# Mutations in a minibinder against an Alistipes shahii pectinesterase family protein

The target is a pectinesterase family protein from Alistipes shahii, possibly a single domain of it.

Target sequence: MSVQADDVCLDCLTVENDAARVGQAVALETRGDRIHLYHCALIGDQDTFFARGYVSRVHVENCYIEGTTDFIFGPSIVLFECSTIHCKADSFITAASTTERNEYGFVFSCCRVTAAEGVTRVYLGRPWKSTARTVWLECEFPAAIRPEGWRDWRLSGSYAILS

Starting binder sequence: MPKLIIPANEPYKIKLEIDGEKFELIAYPRDKKSKEEKPRVVLVENGKEIDLEKLSDEEKRELLRKIRKAIVRNVLKSFGEFLKKRR

This is the structural model for those sequences.
Amino acid sequence: MSVQADDVCLDCLTVENDAARVGQAVALETRGDRIHLYHCALIGDQDTFFARGYVSRVHVENCYIEGTTDFIFGPSIVLFECSTIHCKADSFITAASTTERNEYGFVFSCCRVTAAEGVTRVYLGRPWKSTARTVWLECEFPAAIRPEGWRDWRLSGSYAILS
Amino acid sequence: MPKLIIPANEPYKIKLEIDGEKFELIAYPRDKKSKEEKPRVVLVENGKEIDLEKLSDEEKRELLRKIRKAIVRNVLKSFGEFLKKRR
């Protein structure tokens, strides 16, 4: 599913990608500005949610998002509130590529991260670009989340933790 | 588990207003030699770092909640008119 228009609200929808048998499977991509997801479910594996818009602000509220690798990614400003982020494999949740001009990237507020049975080694992210900005605020984390929080990809990214 | 995680490749500064007072939250990048070490996030008022070690656990928890609300408010500012129509 691709949302290219501005001023869009998706309400009580389940979006699942049943496409590519060869790995990458975007369930939802957003390109427009001022997009609200409310009580939605995003179901995928690798690359579930692509926040693709360079001039784009997305509010994800009371949603469920699941995936395996880099399943929340892109350059957009995205606020996640009161949402469940479900990890289906030992991998990375986010791959932010925040543009330098954006004051924020991904902001997770009061979200709950969960992990499937047998999942024990998850990182909150690996920055896709050195300008990536990812912030986790008062979120619940399962034991599967590594204490170091994140890992650098080939390009340098930085993470900080306030406890 | 950490309650507040702010990745930074260079110092990342977030301007906040809490109870009418202005602060700056600064996330410093992790030391390259200490990738497994937790990076530093500090709260600054008028150029002075707030000494979190003098706060009780409850005061610290309350402050973190106020920081979260301030950041969320900042992000929602640009969404303000759109979100009001939805609420």

All structures and effects come from computational prediction, and none has been confirmed by experiment.

## R68K

Binder R68, in the helix, lies against target S109, C110 and L137 and forms a salt bridge with E138. Lysine here is predicted to diminish binding, so the starting design remains the parent sequence. K68 keeps the salt bridge and the L137 contact but loses S109 and C110. Charge alone seems insufficient, and arginine's broad guanidinium group probably covers this patch better.

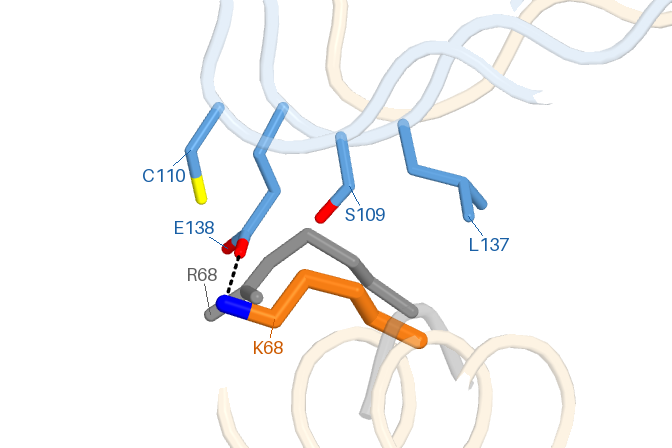
Binder R68K near target S109, C110, L137 and E138, with the old side chain gray, the new one orange and target residues blue. Each close-up shows one of several predicted models, with close polar atoms joined by dashes; only those that persist from model to model count as bonds in the text.

## Y12F

Binder Y12, in the second strand, hydrogen-bonds to the backbone of target E103 and rests against R133. Predicted affinity falls with phenylalanine, and Y12 stays. The ring still meets R133, but the bond to E103 disappears with the hydroxyl, which likely explains the loss.

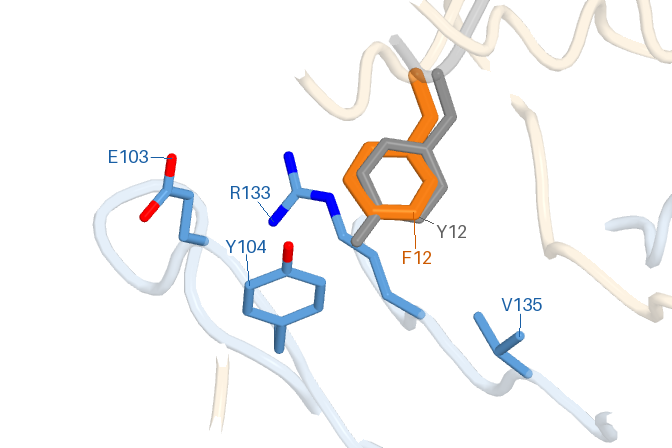
Binder Y12F beside target E103, Y104 and R133.

## P7Q

Binder P7, in the first strand, touches target T134. The mutation is predicted to boost binding, and this mutant becomes the parent sequence. Q7 forms a backbone hydrogen bond with T134, also bonds to W136 and contacts W153. Proline has no backbone NH to donate, so replacing it probably lets the binder strand pair further along the target strand.

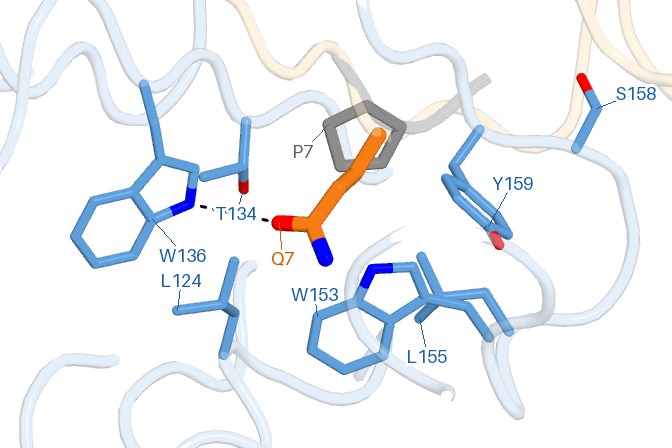
Binder P7Q among target T134, W136 and W153.

## K3Q

Binder K3, in the first strand, makes backbone hydrogen bonds with target E138 and L162. Glutamine is predicted to be tolerated without benefit and is not retained. Q3 keeps the E138 bond and merely touches L162, suggesting that the positive charge contributes little.

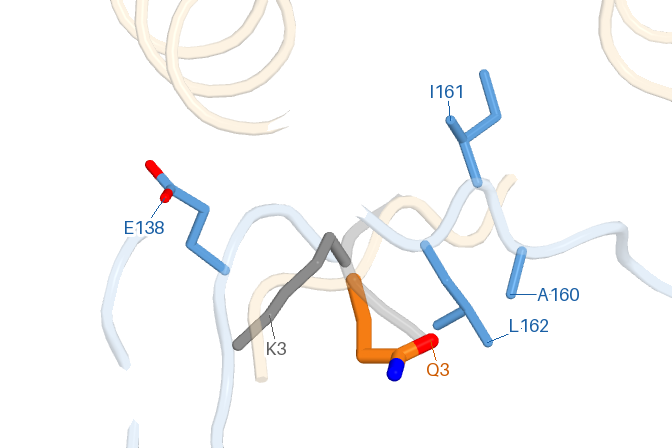
Binder K3Q near target E138 and L162.

## Q7E

Binder Q7 bonds to target T134 and W136 and touches W153. With glutamate, predicted affinity holds level, and the parent sequence keeps Q7. E7 preserves the backbone pairing with T134, makes further hydrogen bonds to T134 and W136, and meets L124, W150 and Y159. The equal performance of amide and acid supports the idea that removing proline matters most.

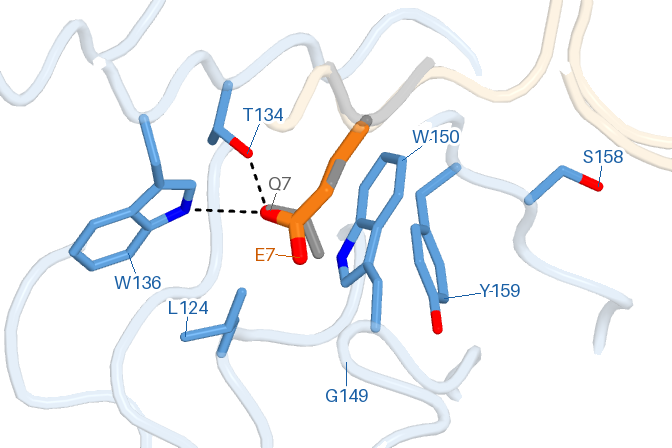
Binder Q7E among target L124, T134, W136, W150 and Y159.

## K3M

Methionine replaces binder K3, whose backbone pairs with target E138 and L162. The modelled interface is about as good as before, and K3 stays. Both backbone bonds survive with this nonpolar side chain, consistent with a position that works through its main chain.

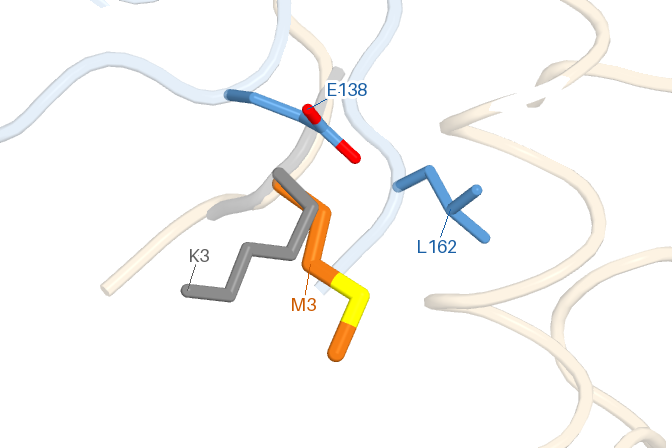
Binder K3M with target E138 and L162.

## K60M

Binder K60, in the helix, only grazes target S163. The mutant is equivalent by the score and is set aside. M60 is just as remote, so this position probably has little opportunity to influence the interface.

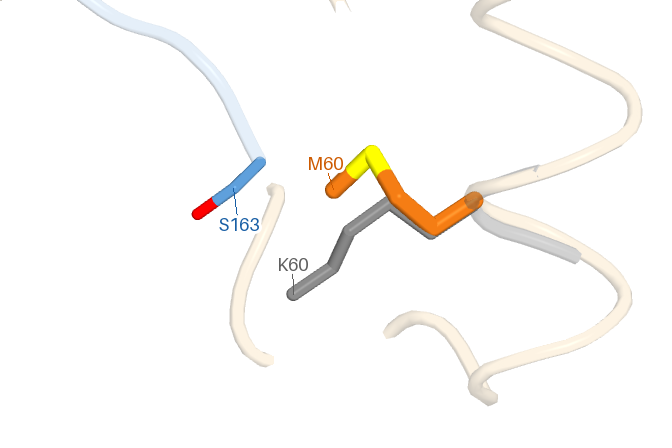
Binder K60M near target S163.

## R40A

Binder R40, in the fourth strand, makes marginal contact with target A160. Truncation leaves predicted binding essentially unchanged, and the parent sequence keeps arginine. A40 sits against A160, while neighbouring binder P39 loses target Y159. The long charged side chain appears dispensable.

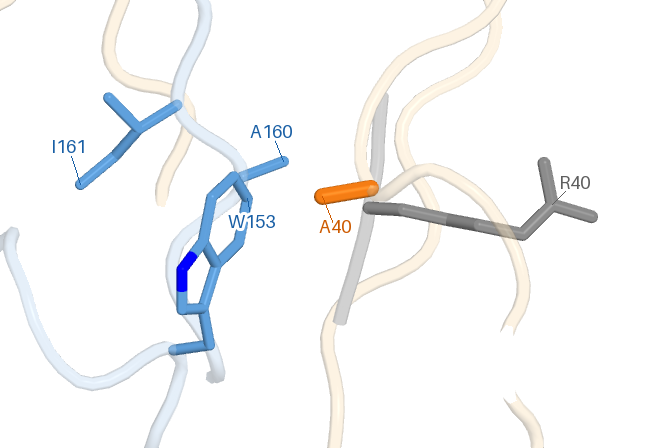
Binder R40A beside target A160 and I161.

## L83A

Binder L83, late in the helix, has no persistent target contact in the current parent sequence. Alanine is predicted to be neutral and is not carried forward. A83 also lacks a stable partner, so there is apparently little packing to lose.

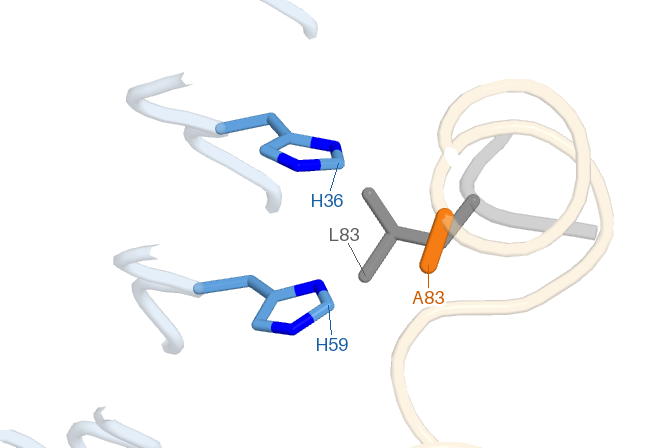
Binder L83A near target H36 and H59.

## K3R

Arginine is placed at binder position 3, where lysine makes backbone bonds to target E138 and L162. Predicted affinity neither rises nor falls appreciably, so K3 remains. R3 keeps the E138 bond, loses the one to L162 and leans on I161. It forms no salt bridge with E138, and the side chain again seems secondary.

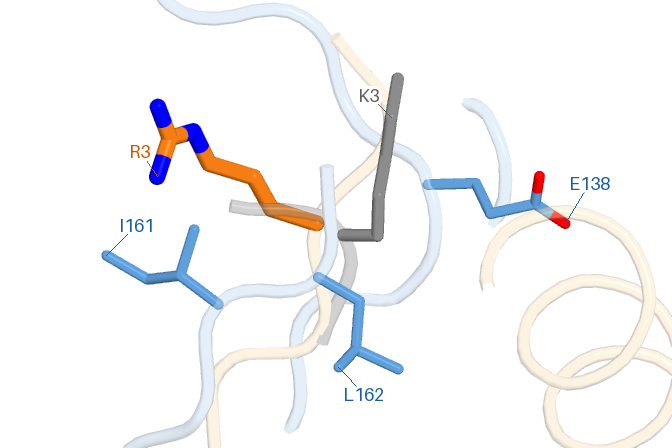
Binder K3R near target E138, I161 and L162.

## F79A

Binder F79, in the helix, covers target R57, V58 and H59. Removing the ring is predicted to be tolerated, though without a gain, and F79 is kept. A79 reaches only R57, while binder L83 picks up target R34. That contact may compensate, or this patch may contribute less than its extent suggests.

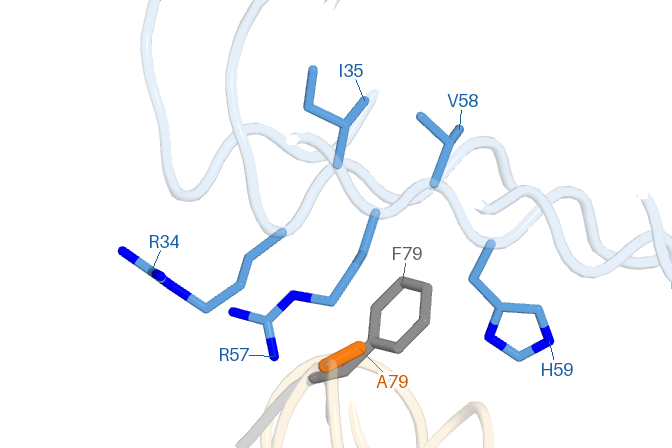
Binder F79A against target R34, R57, V58 and H59.

## M1Y

Binder M1, at the N terminus, touches target F141. The tyrosine mutant is comparable by the score, and the parent sequence is unchanged. Y1 finds no lasting partner. The F141 contact also vanishes in several other neutral mutants, suggesting a mobile terminus of little importance.

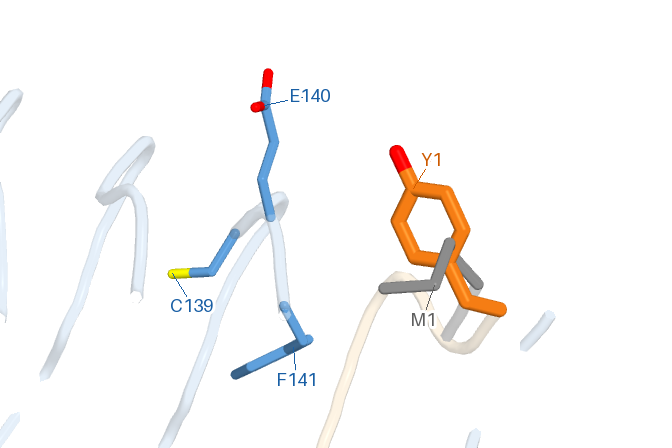
Binder M1Y near target E140 and F141.

## L4I

Binder L4, in the first strand, lies against target L137 and L162 and makes a backbone hydrogen bond with L162. The modelled interface improves with isoleucine, which joins Q7 in the new parent sequence. I4 keeps the same partners. Elsewhere, gains include binder P2 meeting target E138 and binder I5 meeting target Y159, while binder R68 loses target S109. The contacts at position 4 do not explain the result, but β-branched isoleucine favors strand geometry and may steady the pairing.

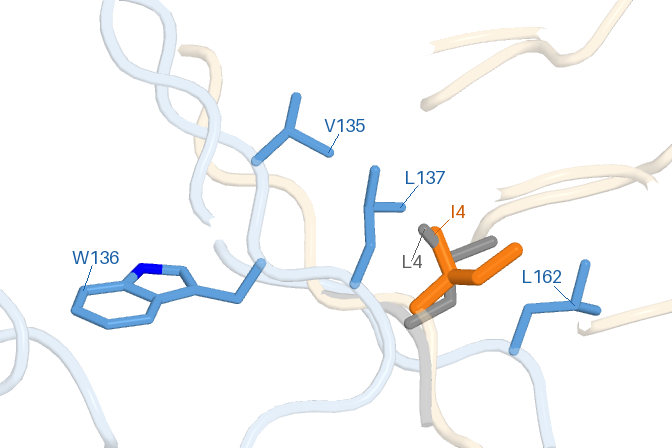
Binder L4I among target V135, L137 and L162.

## K3Q again

With I4 in place, binder K3 bonds to the backbone of target E138 and rests on I161. Glutamine has no clear effect on predicted binding and is not adopted. Q3 reproduces both contacts, so the tolerance at this position appears to persist beside the new neighbour.

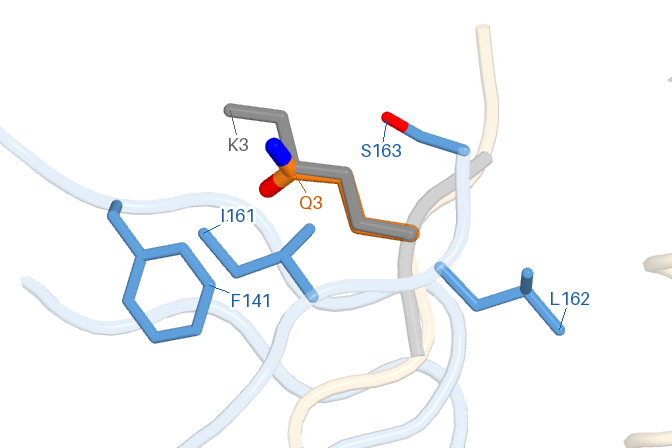
Binder K3Q near target I161, L162 and S163.

## L25F

Binder L25, in the third strand, just brushes target L162. Phenylalanine is predicted to be damaging, and L25 stays. F25 makes fuller contact with L162, but binder I4 loses its packing against that residue, and binder I5 loses target Y159. The larger ring may crowd the first strand out of its preferred position.

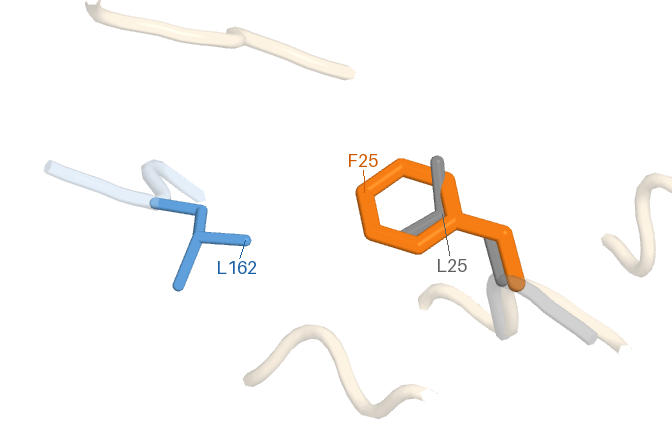
Binder L25F beside target L162.

## I6F

Binder I6, in the first strand, contacts target V135 and makes a backbone hydrogen bond with A160. The mutant is inferior by the score, so the parent sequence retains isoleucine. F6 preserves both interactions, and only the distant contact between binder F79 and target R34 is lost. The contacts offer no clear explanation, although a bulky ring without β-branching may fit this strand less well.

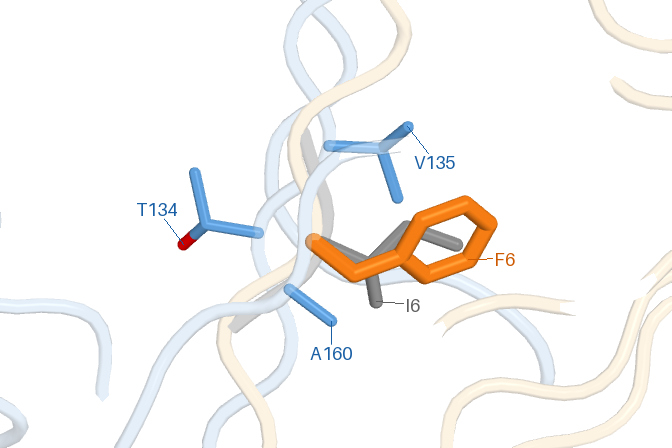
Binder I6F near target T134, V135 and A160.

## N9L

Binder N9, in the loop after the first strand, touches target S130. Predicted affinity stays about the same with leucine, and N9 is kept. L9 additionally reaches P127 and L155, and binder E10 gains a hydrogen bond to target S130. These extra loop contacts may be too exposed to add much.

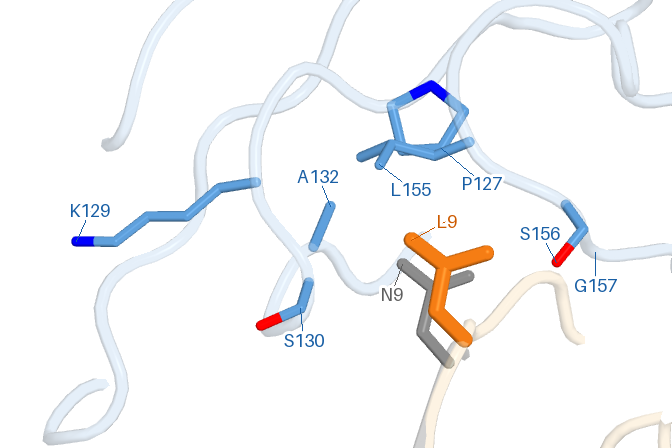
Binder N9L among target P127, S130 and L155.

## I5E

Binder I5, in the first strand, nestles among target L124, W136, F141 and Y159 and pairs with the W136 backbone. The modelled interface deteriorates with glutamate, and I5 remains. E5 keeps the backbone bond and the W136 contact but loses the other partners. Burying a carboxylate in this largely aromatic pocket is probably costly, and the hydrophobic packing goes unreplaced.

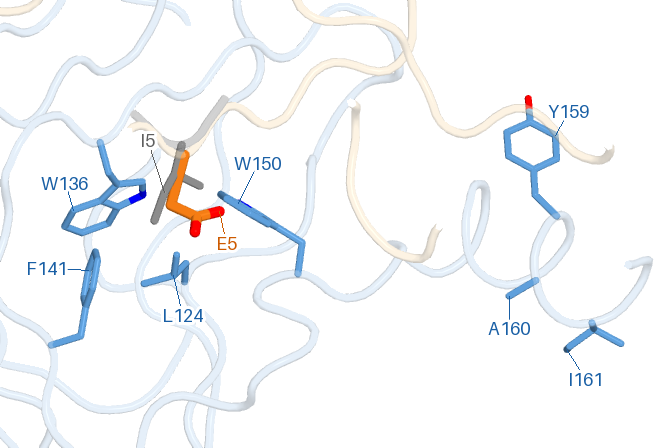
Binder I5E among target L124, W136, F141 and Y159.

## Final design and target preferences

The best design is L4I/P7Q. It is far superior to the starting design by the score, and its interface is predicted with confidence.

Final binder sequence: MPKIIIQANEPYKIKLEIDGEKFELIAYPRDKKSKEEKPRVVLVENGKEIDLEKLSDEEKRELLRKIRKAIVRNVLKSFGEFLKKRR

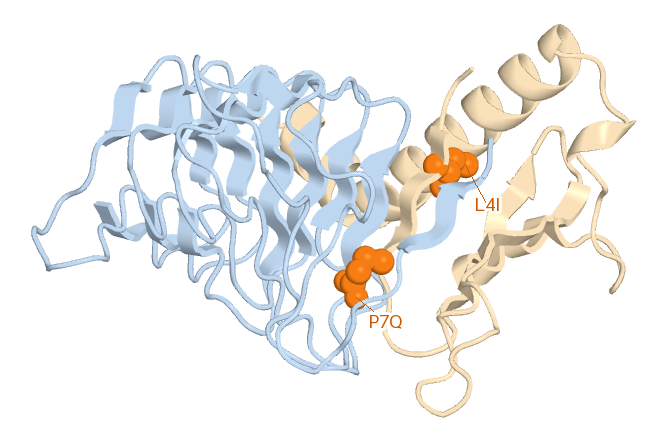
The final complex, with the target pale blue, the binder pale orange and the side chains that differ from the start shown as orange spheres.

The predictions favor a binder whose first strand pairs with target T134, W136 and E138 on one side and A160 and L162 on the other. Along it, isoleucine is the preferred residue among those tried at positions 4, 5 and 6: I4 against target L137 and L162, I5 in the pocket around W136, and I6 against V135. Position 7 appears to need a backbone NH, with glutamine and glutamate serving about equally.

Beyond that strand, the models favor tyrosine at binder position 12, for its bond to target E103, and arginine at 68, for its salt bridge to E138 and the packing around it. Binder I71, V72, V75 and L76 also form a hydrophobic face against target L137, L79, Y104 and H59, although their contributions are untested.

Binder positions 1, 3, 9, 40, 60, 79 and 83 accept the substitutions tried without predicted gain. The predictions argue against proline at 7, a negative charge at 5, phenylalanine at 6 or 25, loss of the hydroxyl at 12, and lysine at 68.